# Substitutions in an antibody Fv directed at RelE

The target was the addiction module toxin RelE from Cloacibacillus: MACRLLIAEDAEDDIDGIIGYMVNSLQSPAAASSFISKLEACYRKVLSNPRMYPLCEDVFLSSKGYRKAVVDNYIVLYRLYGDDAAIISRVLYGRRNYAGII

Starting Fv, with heavy (HC) and light (LC) chains each numbered sequentially: VH: EVQLLESGGGLVQPGGSLRLSCAASGFPISLFRMSWVRQAPGKGLEWVSSISIVNGITYYADSVKGRFTISRDNSKNTLYLQMNSLRAEDTAVYYCARYNLEPGDDYEATWVWGQGTTVTVSS VL: QAVLTQPASLSASPGASASLTCTLRSGISVGGYSIYWYQQKPGSPPQYLLRYSSDPYKQQGSGVPSRFSGSKDASANAGILLISGLQSEDEADYYCMIRQDKGKVFGGGTKLTVL

A model of the two together, with the target as the first chain:
Amino acid sequence: MACRLLIAEDAEDDIDGIIGYMVNSLQSPAAASSFISKLEACYRKVLSNPRMYPLCEDVFLSSKGYRKAVVDNYIVLYRLYGDDAAIISRVLYGRRNYAGII
Amino acid sequence: EVQLLESGGGLVQPGGSLRLSCAASGFPISLFRMSWVRQAPGKGLEWVSSISIVNGITYYADSVKGRFTISRDNSKNTLYLQMNSLRAEDTAVYYCARYNLEPGDDYEATWVWGQGTTVTVSS
Amino acid sequence: QAVLTQPASLSASPGASASLTCTLRSGISVGGYSIYWYQQKPGSPPQYLLRYSSDPYKQQGSGVPSRFSGSKDASANAGILLISGLQSEDEADYYCMIRQDKGKVFGGGTKLTVL
């Protein structure tokens, strides 16, 4: 369905912060590498089957077309731009009230 | 100690090519977003390119898009910039930089910079 | 139109203060950005000084003296780097930077001369 995967700058910043926390605070490069691999797999699934993951439960986010995928304790928020692209918008630690962040 | 060391600069004619290298030590480049930033003589800093942690997704400034290619070799802990179709305006010192956010409530965007390597594009 | 504008040069006496400005273009507001500041001495790479978003959200670079501080002037749409108690070693080029969209944008830099 979607032809292209795009990553928002805010999502790249989210990922940098998560990896930085795993490497620097947890001193676990292994946890960082594992998370990276799972996020790569998530990206592949979104690209190959963009509607695989459900719309967000929040009515505002759902009305804007935001979908969520779960990777470990993190939520990957994305939406579709027509039939042309899937845009990874945010990668956030397991918060349920992420409508205020977007 | 975290260090970045650029190499591969030199004098090249317009339309020529160069490949810059940045050897990293003290950290694995696979875990950080890596960037190239340049500074033309007597001018300010200009971001050139970055490569993301996940899937090595590449980003380029409009001024270099289609001519420059960022890449990395994680096994050699080395970042590269392949520069093709060089122009006089590409003349600059090229810095390798590591971007990261520090943990905590307040984000800190600190850069670890290399010493730079000079590229001169002149007939 | 440049996204960030800095005066090309500024002079001040030892022991005085220097106020370096970084003005955002019309259409974007300084209130929406963290302003990053870098110092560059001749022949050396830039060195991170500090970041300023607001008083509760600021950060001093490691080893950077407290006489370097950041602020914003909303009426001028500008970030400010204040250097108090100027010393001769503060003579350098100073760059501001913001994160915008898909990249980073630097100002043109200010050459600070300490006379």

All structures and effects on binding were computed, so they are presumably reasonable estimates, but none was measured.

## Variant 1

Substituting LC arginine 99 to lysine gave higher predicted affinity, and this became the working design. Both side chains formed a salt bridge from CDR-L3 to target Asp13, so that contact did not explain the gain. Elsewhere, HC Tyr107 newly rested against target Gly17.

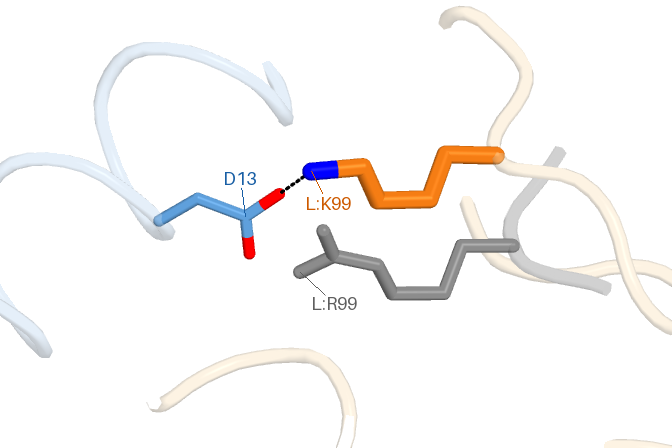
LC arginine 99 to lysine beside target Asp13, with the old side chain gray, the new one orange and target residues blue. The close-ups each come from a single predicted structure, whose polar contacts are dashed; the description keeps to bonds found in a majority of the models.

## Variant 2

Changing LC lysine 99 to serine left predicted affinity about the same, and lysine was retained. Serine replaced the salt bridge to target Asp13 with a hydrogen bond and touched target Glu9, while CDR-H3 gained contacts with target Asp13, Tyr21 and Asn24. A positive charge here appeared dispensable.

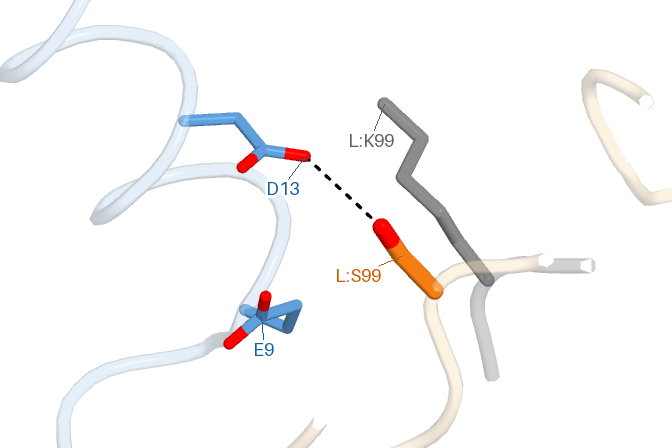
LC lysine 99 to serine, with target Glu9 and Asp13.

## Variant 3

HC serine 52 to glutamate, asparagine 55 to glycine and glutamate 108 to leucine together had a strongly negative predicted effect and were discarded. The complex could not be modelled reliably. HC Ser52 had lain near target Glu12, making charge repulsion a plausible but unisolated cause.

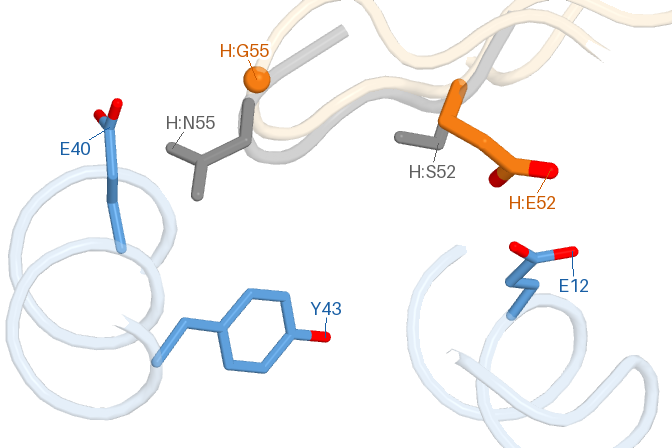
HC serine 52 to glutamate and asparagine 55 to glycine, with target Glu12, Glu40 and Tyr43.

## Variant 4

With HC arginine 33 to threonine, tyrosine 59 to alanine and tyrosine 99 to asparagine, the modelled interaction became far weaker, and the working design stood. The salt bridges from HC Arg33 in CDR-H1 to target Glu9, Asp13 and Asp16 disappeared, as did the tyrosines' hydrogen bonds to target Glu12 and Asp13. The Fv docked differently, probably because its hold on this acidic helix was gone.

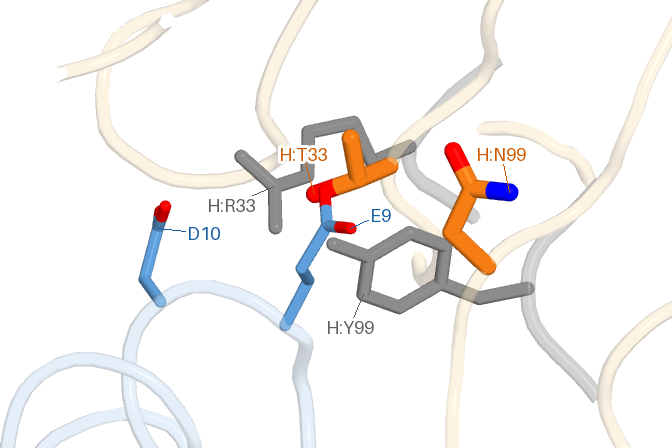
HC arginine 33 to threonine and tyrosine 99 to asparagine near target Glu9 and Asp10, with the old binder overlaid on the new pose.

## Variant 5

The combination of HC serine 30 to alanine, HC arginine 33 to lysine and LC aspartate 101 to glycine greatly underperformed in silico and was dropped. In an altered pose, HC Lys33 paired with target Asp10 instead of arginine's partners. The other replaced residues had made only marginal contact, suggesting that lysine could not reproduce the bridging of arginine's broad guanidinium group.

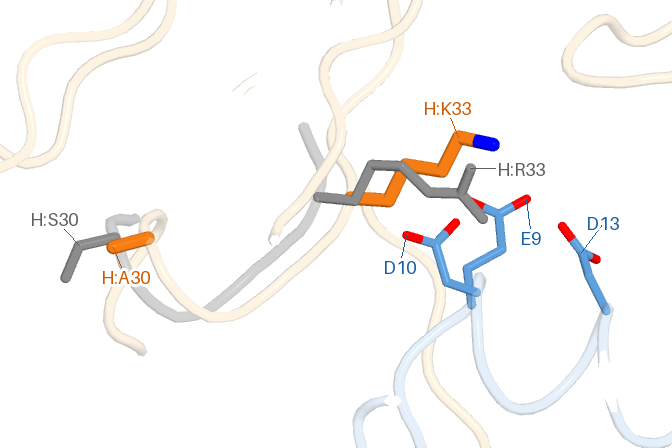
HC arginine 33 to lysine and serine 30 to alanine near target Glu9, Asp10 and Asp13, with the old binder overlaid on the new pose.

## Variant 6

HC asparagine 55 to glycine, HC isoleucine 57 to tyrosine and LC lysine 102 to phenylalanine strengthened the modelled interaction, and all were carried forward. In CDR-H2, HC Tyr57 reached beyond target Ile7 to Leu5 and Tyr43, while HC Gly55 stayed peripheral. LC Phe102 lay against target Leu6, Ile7, Ala8 and Ile87, whereas lysine had lacked a stable partner.

HC Ser52 and Tyr59 also gained hydrogen bonds, to target Glu12 and the Ile7 backbone respectively. Burial of hydrophobic surface by the rings probably helped, although no substitution was tested alone.

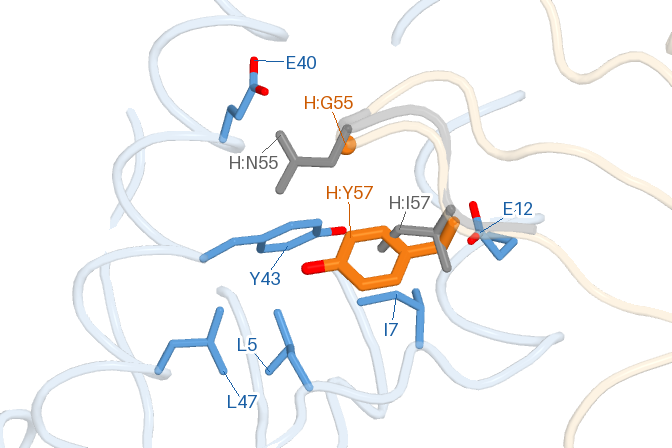
HC isoleucine 57 to tyrosine and asparagine 55 to glycine, with target Leu5, Ile7, Glu40 and Tyr43.

## Variant 7

The predicted effect of HC tyrosine 59 to arginine was roughly neutral, so tyrosine stayed. Arginine kept the hydrogen bond to the target Ile7 backbone and formed salt bridges with target Glu9 and Glu12. The cost of desolvating these charges may have offset their attraction.

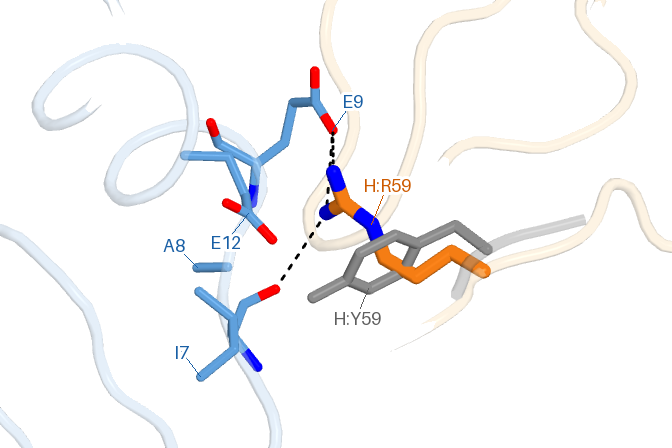
HC tyrosine 59 to arginine, with target Ile7, Ala8, Glu9 and Glu12.

## Variant 8

HC tyrosine 57 to asparagine, LC lysine 99 to leucine and LC glycine 103 to serine gave much lower predicted affinity and were not kept. HC Asn57 only grazed target Leu5 and Ile7 and missed Tyr43. LC Leu99 lost the salt bridges to target Asp10 and Asp13, and LC Ser103 made no lasting contact. Since serine had been tolerated at LC position 99, the missing ring seemed a likelier cause than the missing charge.

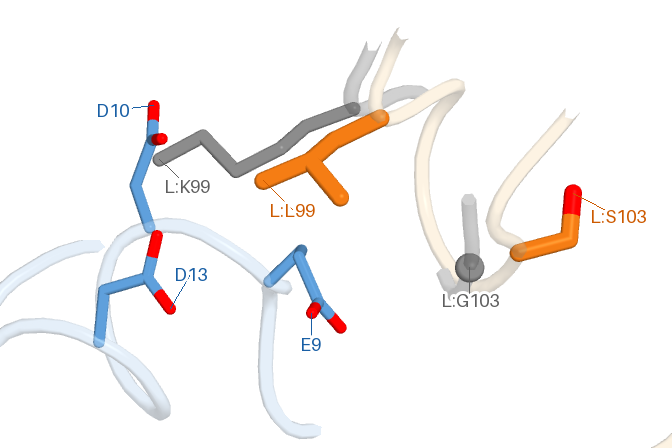
LC lysine 99 to leucine and glycine 103 to serine, with target Glu9, Asp10 and Asp13.

## Variant 9

A variant carrying HC leucine 31 to valine, HC tyrosine 57 to isoleucine and LC phenylalanine 102 to lysine underperformed by a wide margin in silico and was set aside. HC Val31 lost target Pro29, HC Ile57 lost target Leu5, and LC Lys102 merely brushed target Leu6. Each substitution thus reduced nonpolar contact, which probably accounted for the decline.

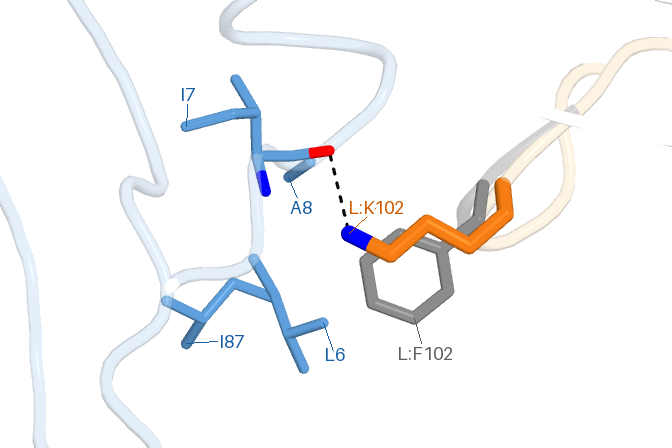
LC phenylalanine 102 to lysine, with target Leu6, Ile7, Ala8 and Ile87.

## Variant 10

After HC leucine 31 to glycine, glycine 55 to alanine and tyrosine 57 to glutamate, the modelled interaction was much weaker, and the working design was unchanged. HC Gly31 no longer reached target Pro29, HC Ala55 remained peripheral, and HC Tyr59 lost its hydrogen bond to target Glu12. HC Glu57 only skimmed target Ile7, its carboxylate presumably ill suited to a hydrophobic patch bordered by acids.

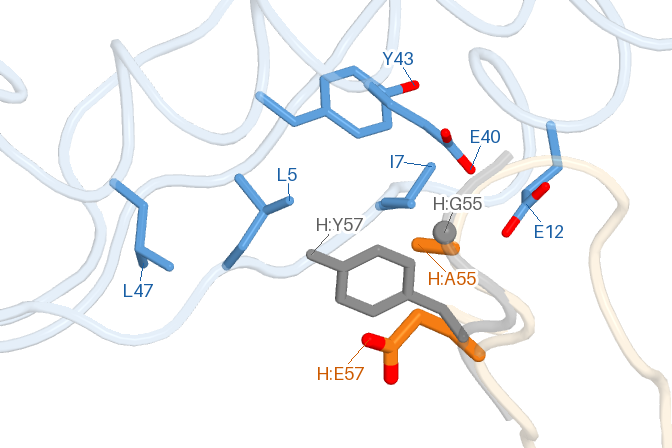
HC tyrosine 57 to glutamate and glycine 55 to alanine, with target Leu5, Ile7, Glu12, Glu40 and Tyr43.

## Variant 11

For HC leucine 31 to glutamine, HC arginine 33 to lysine and LC phenylalanine 102 to tyrosine, the predicted effect was strongly negative, and none was adopted. No dependable pose emerged, so contacts could not explain the result. The substitution shared with variant 5 again pointed tentatively to a need for HC Arg33.

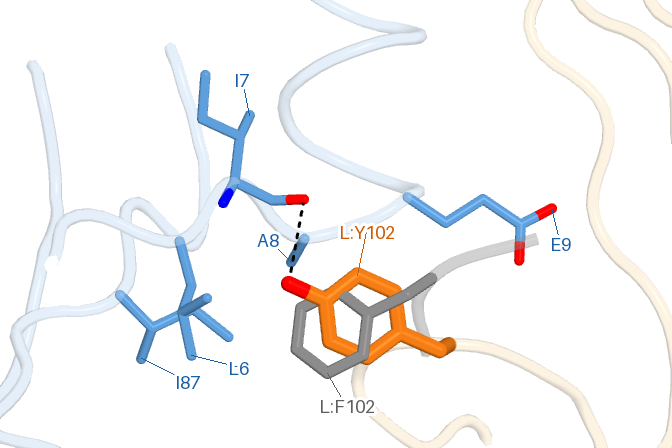
LC phenylalanine 102 to tyrosine, with target Leu6, Ile7, Ala8, Glu9 and Ile87.

## Variant 12

HC tyrosine 57 to isoleucine, HC leucine 101 to tryptophan and LC phenylalanine 102 to glycine lowered predicted affinity and were rejected. In CDR-H3, where leucine had offered a backbone hydrogen bond to target Asn24, tryptophan covered target Gly17, Gly20, Tyr21 and Asn24 and hydrogen-bonded to the Gly17 backbone. This apparently did not compensate for the lost aromatic packing and polar contacts around target residues 5 to 12.

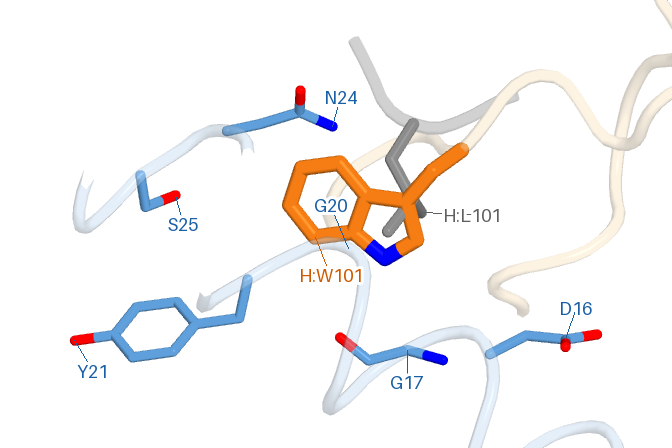
HC leucine 101 to tryptophan, with target Gly17, Gly20, Tyr21 and Asn24.

## Variant 13

Combining HC leucine 31 to isoleucine, valine 54 to methionine and tyrosine 59 to phenylalanine sharply weakened the modelled interaction, leaving the working design in place. HC Ile31 contacted target Ile36 instead of Pro29, HC Met54 kept valine's partners, and HC Tyr57 lost target Tyr43. Lacking a hydroxyl, HC Phe59 gave up the hydrogen bonds to target Ile7 and Glu12, a likely contributor.

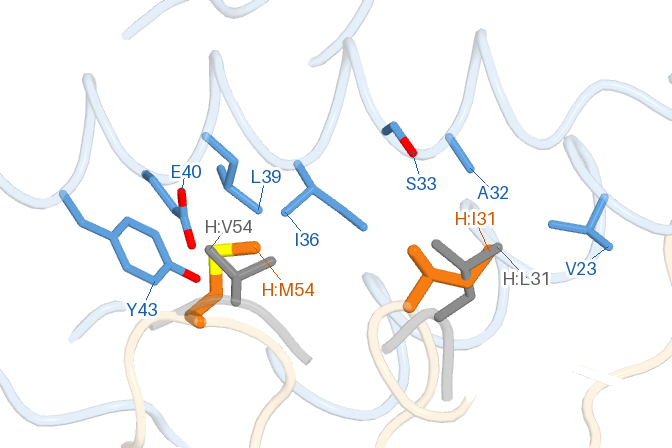
HC valine 54 to methionine and leucine 31 to isoleucine, with target Val23, Ile36, Leu39, Glu40 and Tyr43.

## Variant 14

LC lysine 99 to alanine performed about as well as the working design in silico and did not replace it. Alanine still touched target Glu9 but lacked the salt bridges to target Asp10 and Asp13, which apparently added little. The gain in variant 1 may therefore have come from removing arginine.

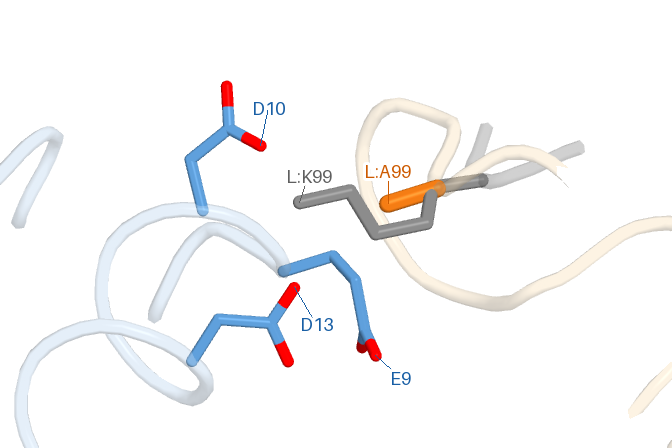
LC lysine 99 to alanine, with target Glu9, Asp10 and Asp13.

## Variant 15

With HC serine 52 to lysine, HC tyrosine 59 to histidine and LC glycine 103 to arginine, predicted affinity was far lower, and the variant was discarded. HC Lys52 touched target Glu12 without serine's hydrogen bond, HC His59 lost tyrosine's bonds, and LC Arg103 scarcely met target Glu9. Neither added charge formed a salt bridge that might have offset these losses.

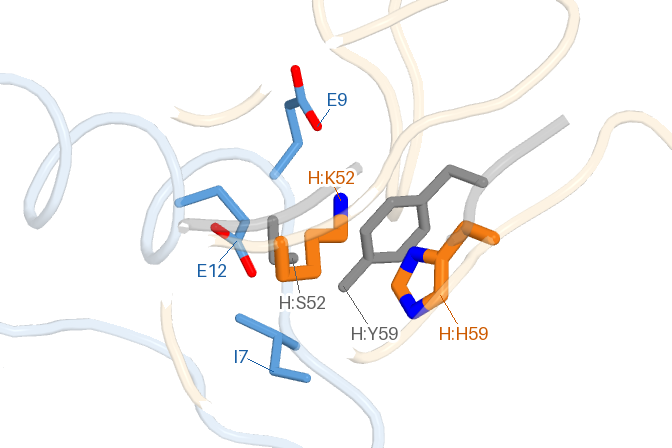
HC serine 52 to lysine and tyrosine 59 to histidine, with target Ile7, Glu9 and Glu12.

## Final design and target preferences

Variant 6 was best overall, carrying HC Gly55, HC Tyr57, LC Lys99 and LC Phe102. It far outperformed the starting Fv in silico, with a confidently predicted interface.

Final sequence: VH: EVQLLESGGGLVQPGGSLRLSCAASGFPISLFRMSWVRQAPGKGLEWVSSISIVGGYTYYADSVKGRFTISRDNSKNTLYLQMNSLRAEDTAVYYCARYNLEPGDDYEATWVWGQGTTVTVSS VL: QAVLTQPASLSASPGASASLTCTLRSGISVGGYSIYWYQQKPGSPPQYLLRYSSDPYKQQGSGVPSRFSGSKDASANAGILLISGLQSEDEADYYCMIKQDFGKVFGGGTKLTVL

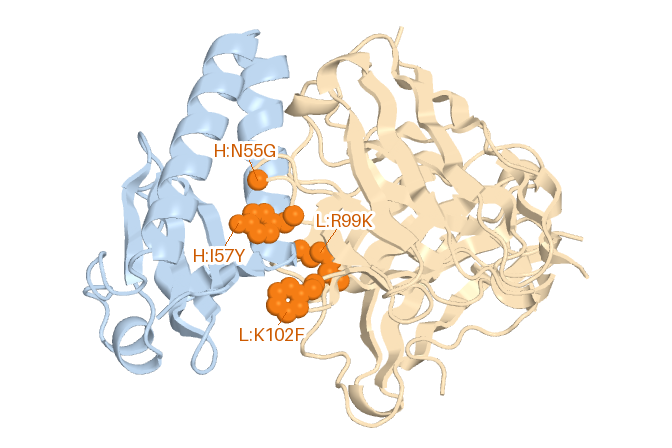
The final complex, with the target pale blue, the binder pale orange and side chains differing from the start as orange spheres.

Against the target's acidic helix, the predictions favored well-placed polar groups: arginine at HC 33, a small hydrogen-bonding serine at HC 52, and a long donor, tyrosine or arginine, at HC 59. Over the hydrophobic surface around target Leu5 to Ile7, they favored HC Tyr57 and LC Phe102 together. Aliphatic HC Leu31, Ile53 and Val54 completed the packing against the target's helices, while LC 99 accepted lysine, serine or alanine.

Mostly on the evidence of combined substitutions, the predictions argued against replacing HC Arg33 even with lysine, placing a charge at HC 52, losing the hydrogen bonds at HC 59, or removing the rings at HC 57 and LC 102.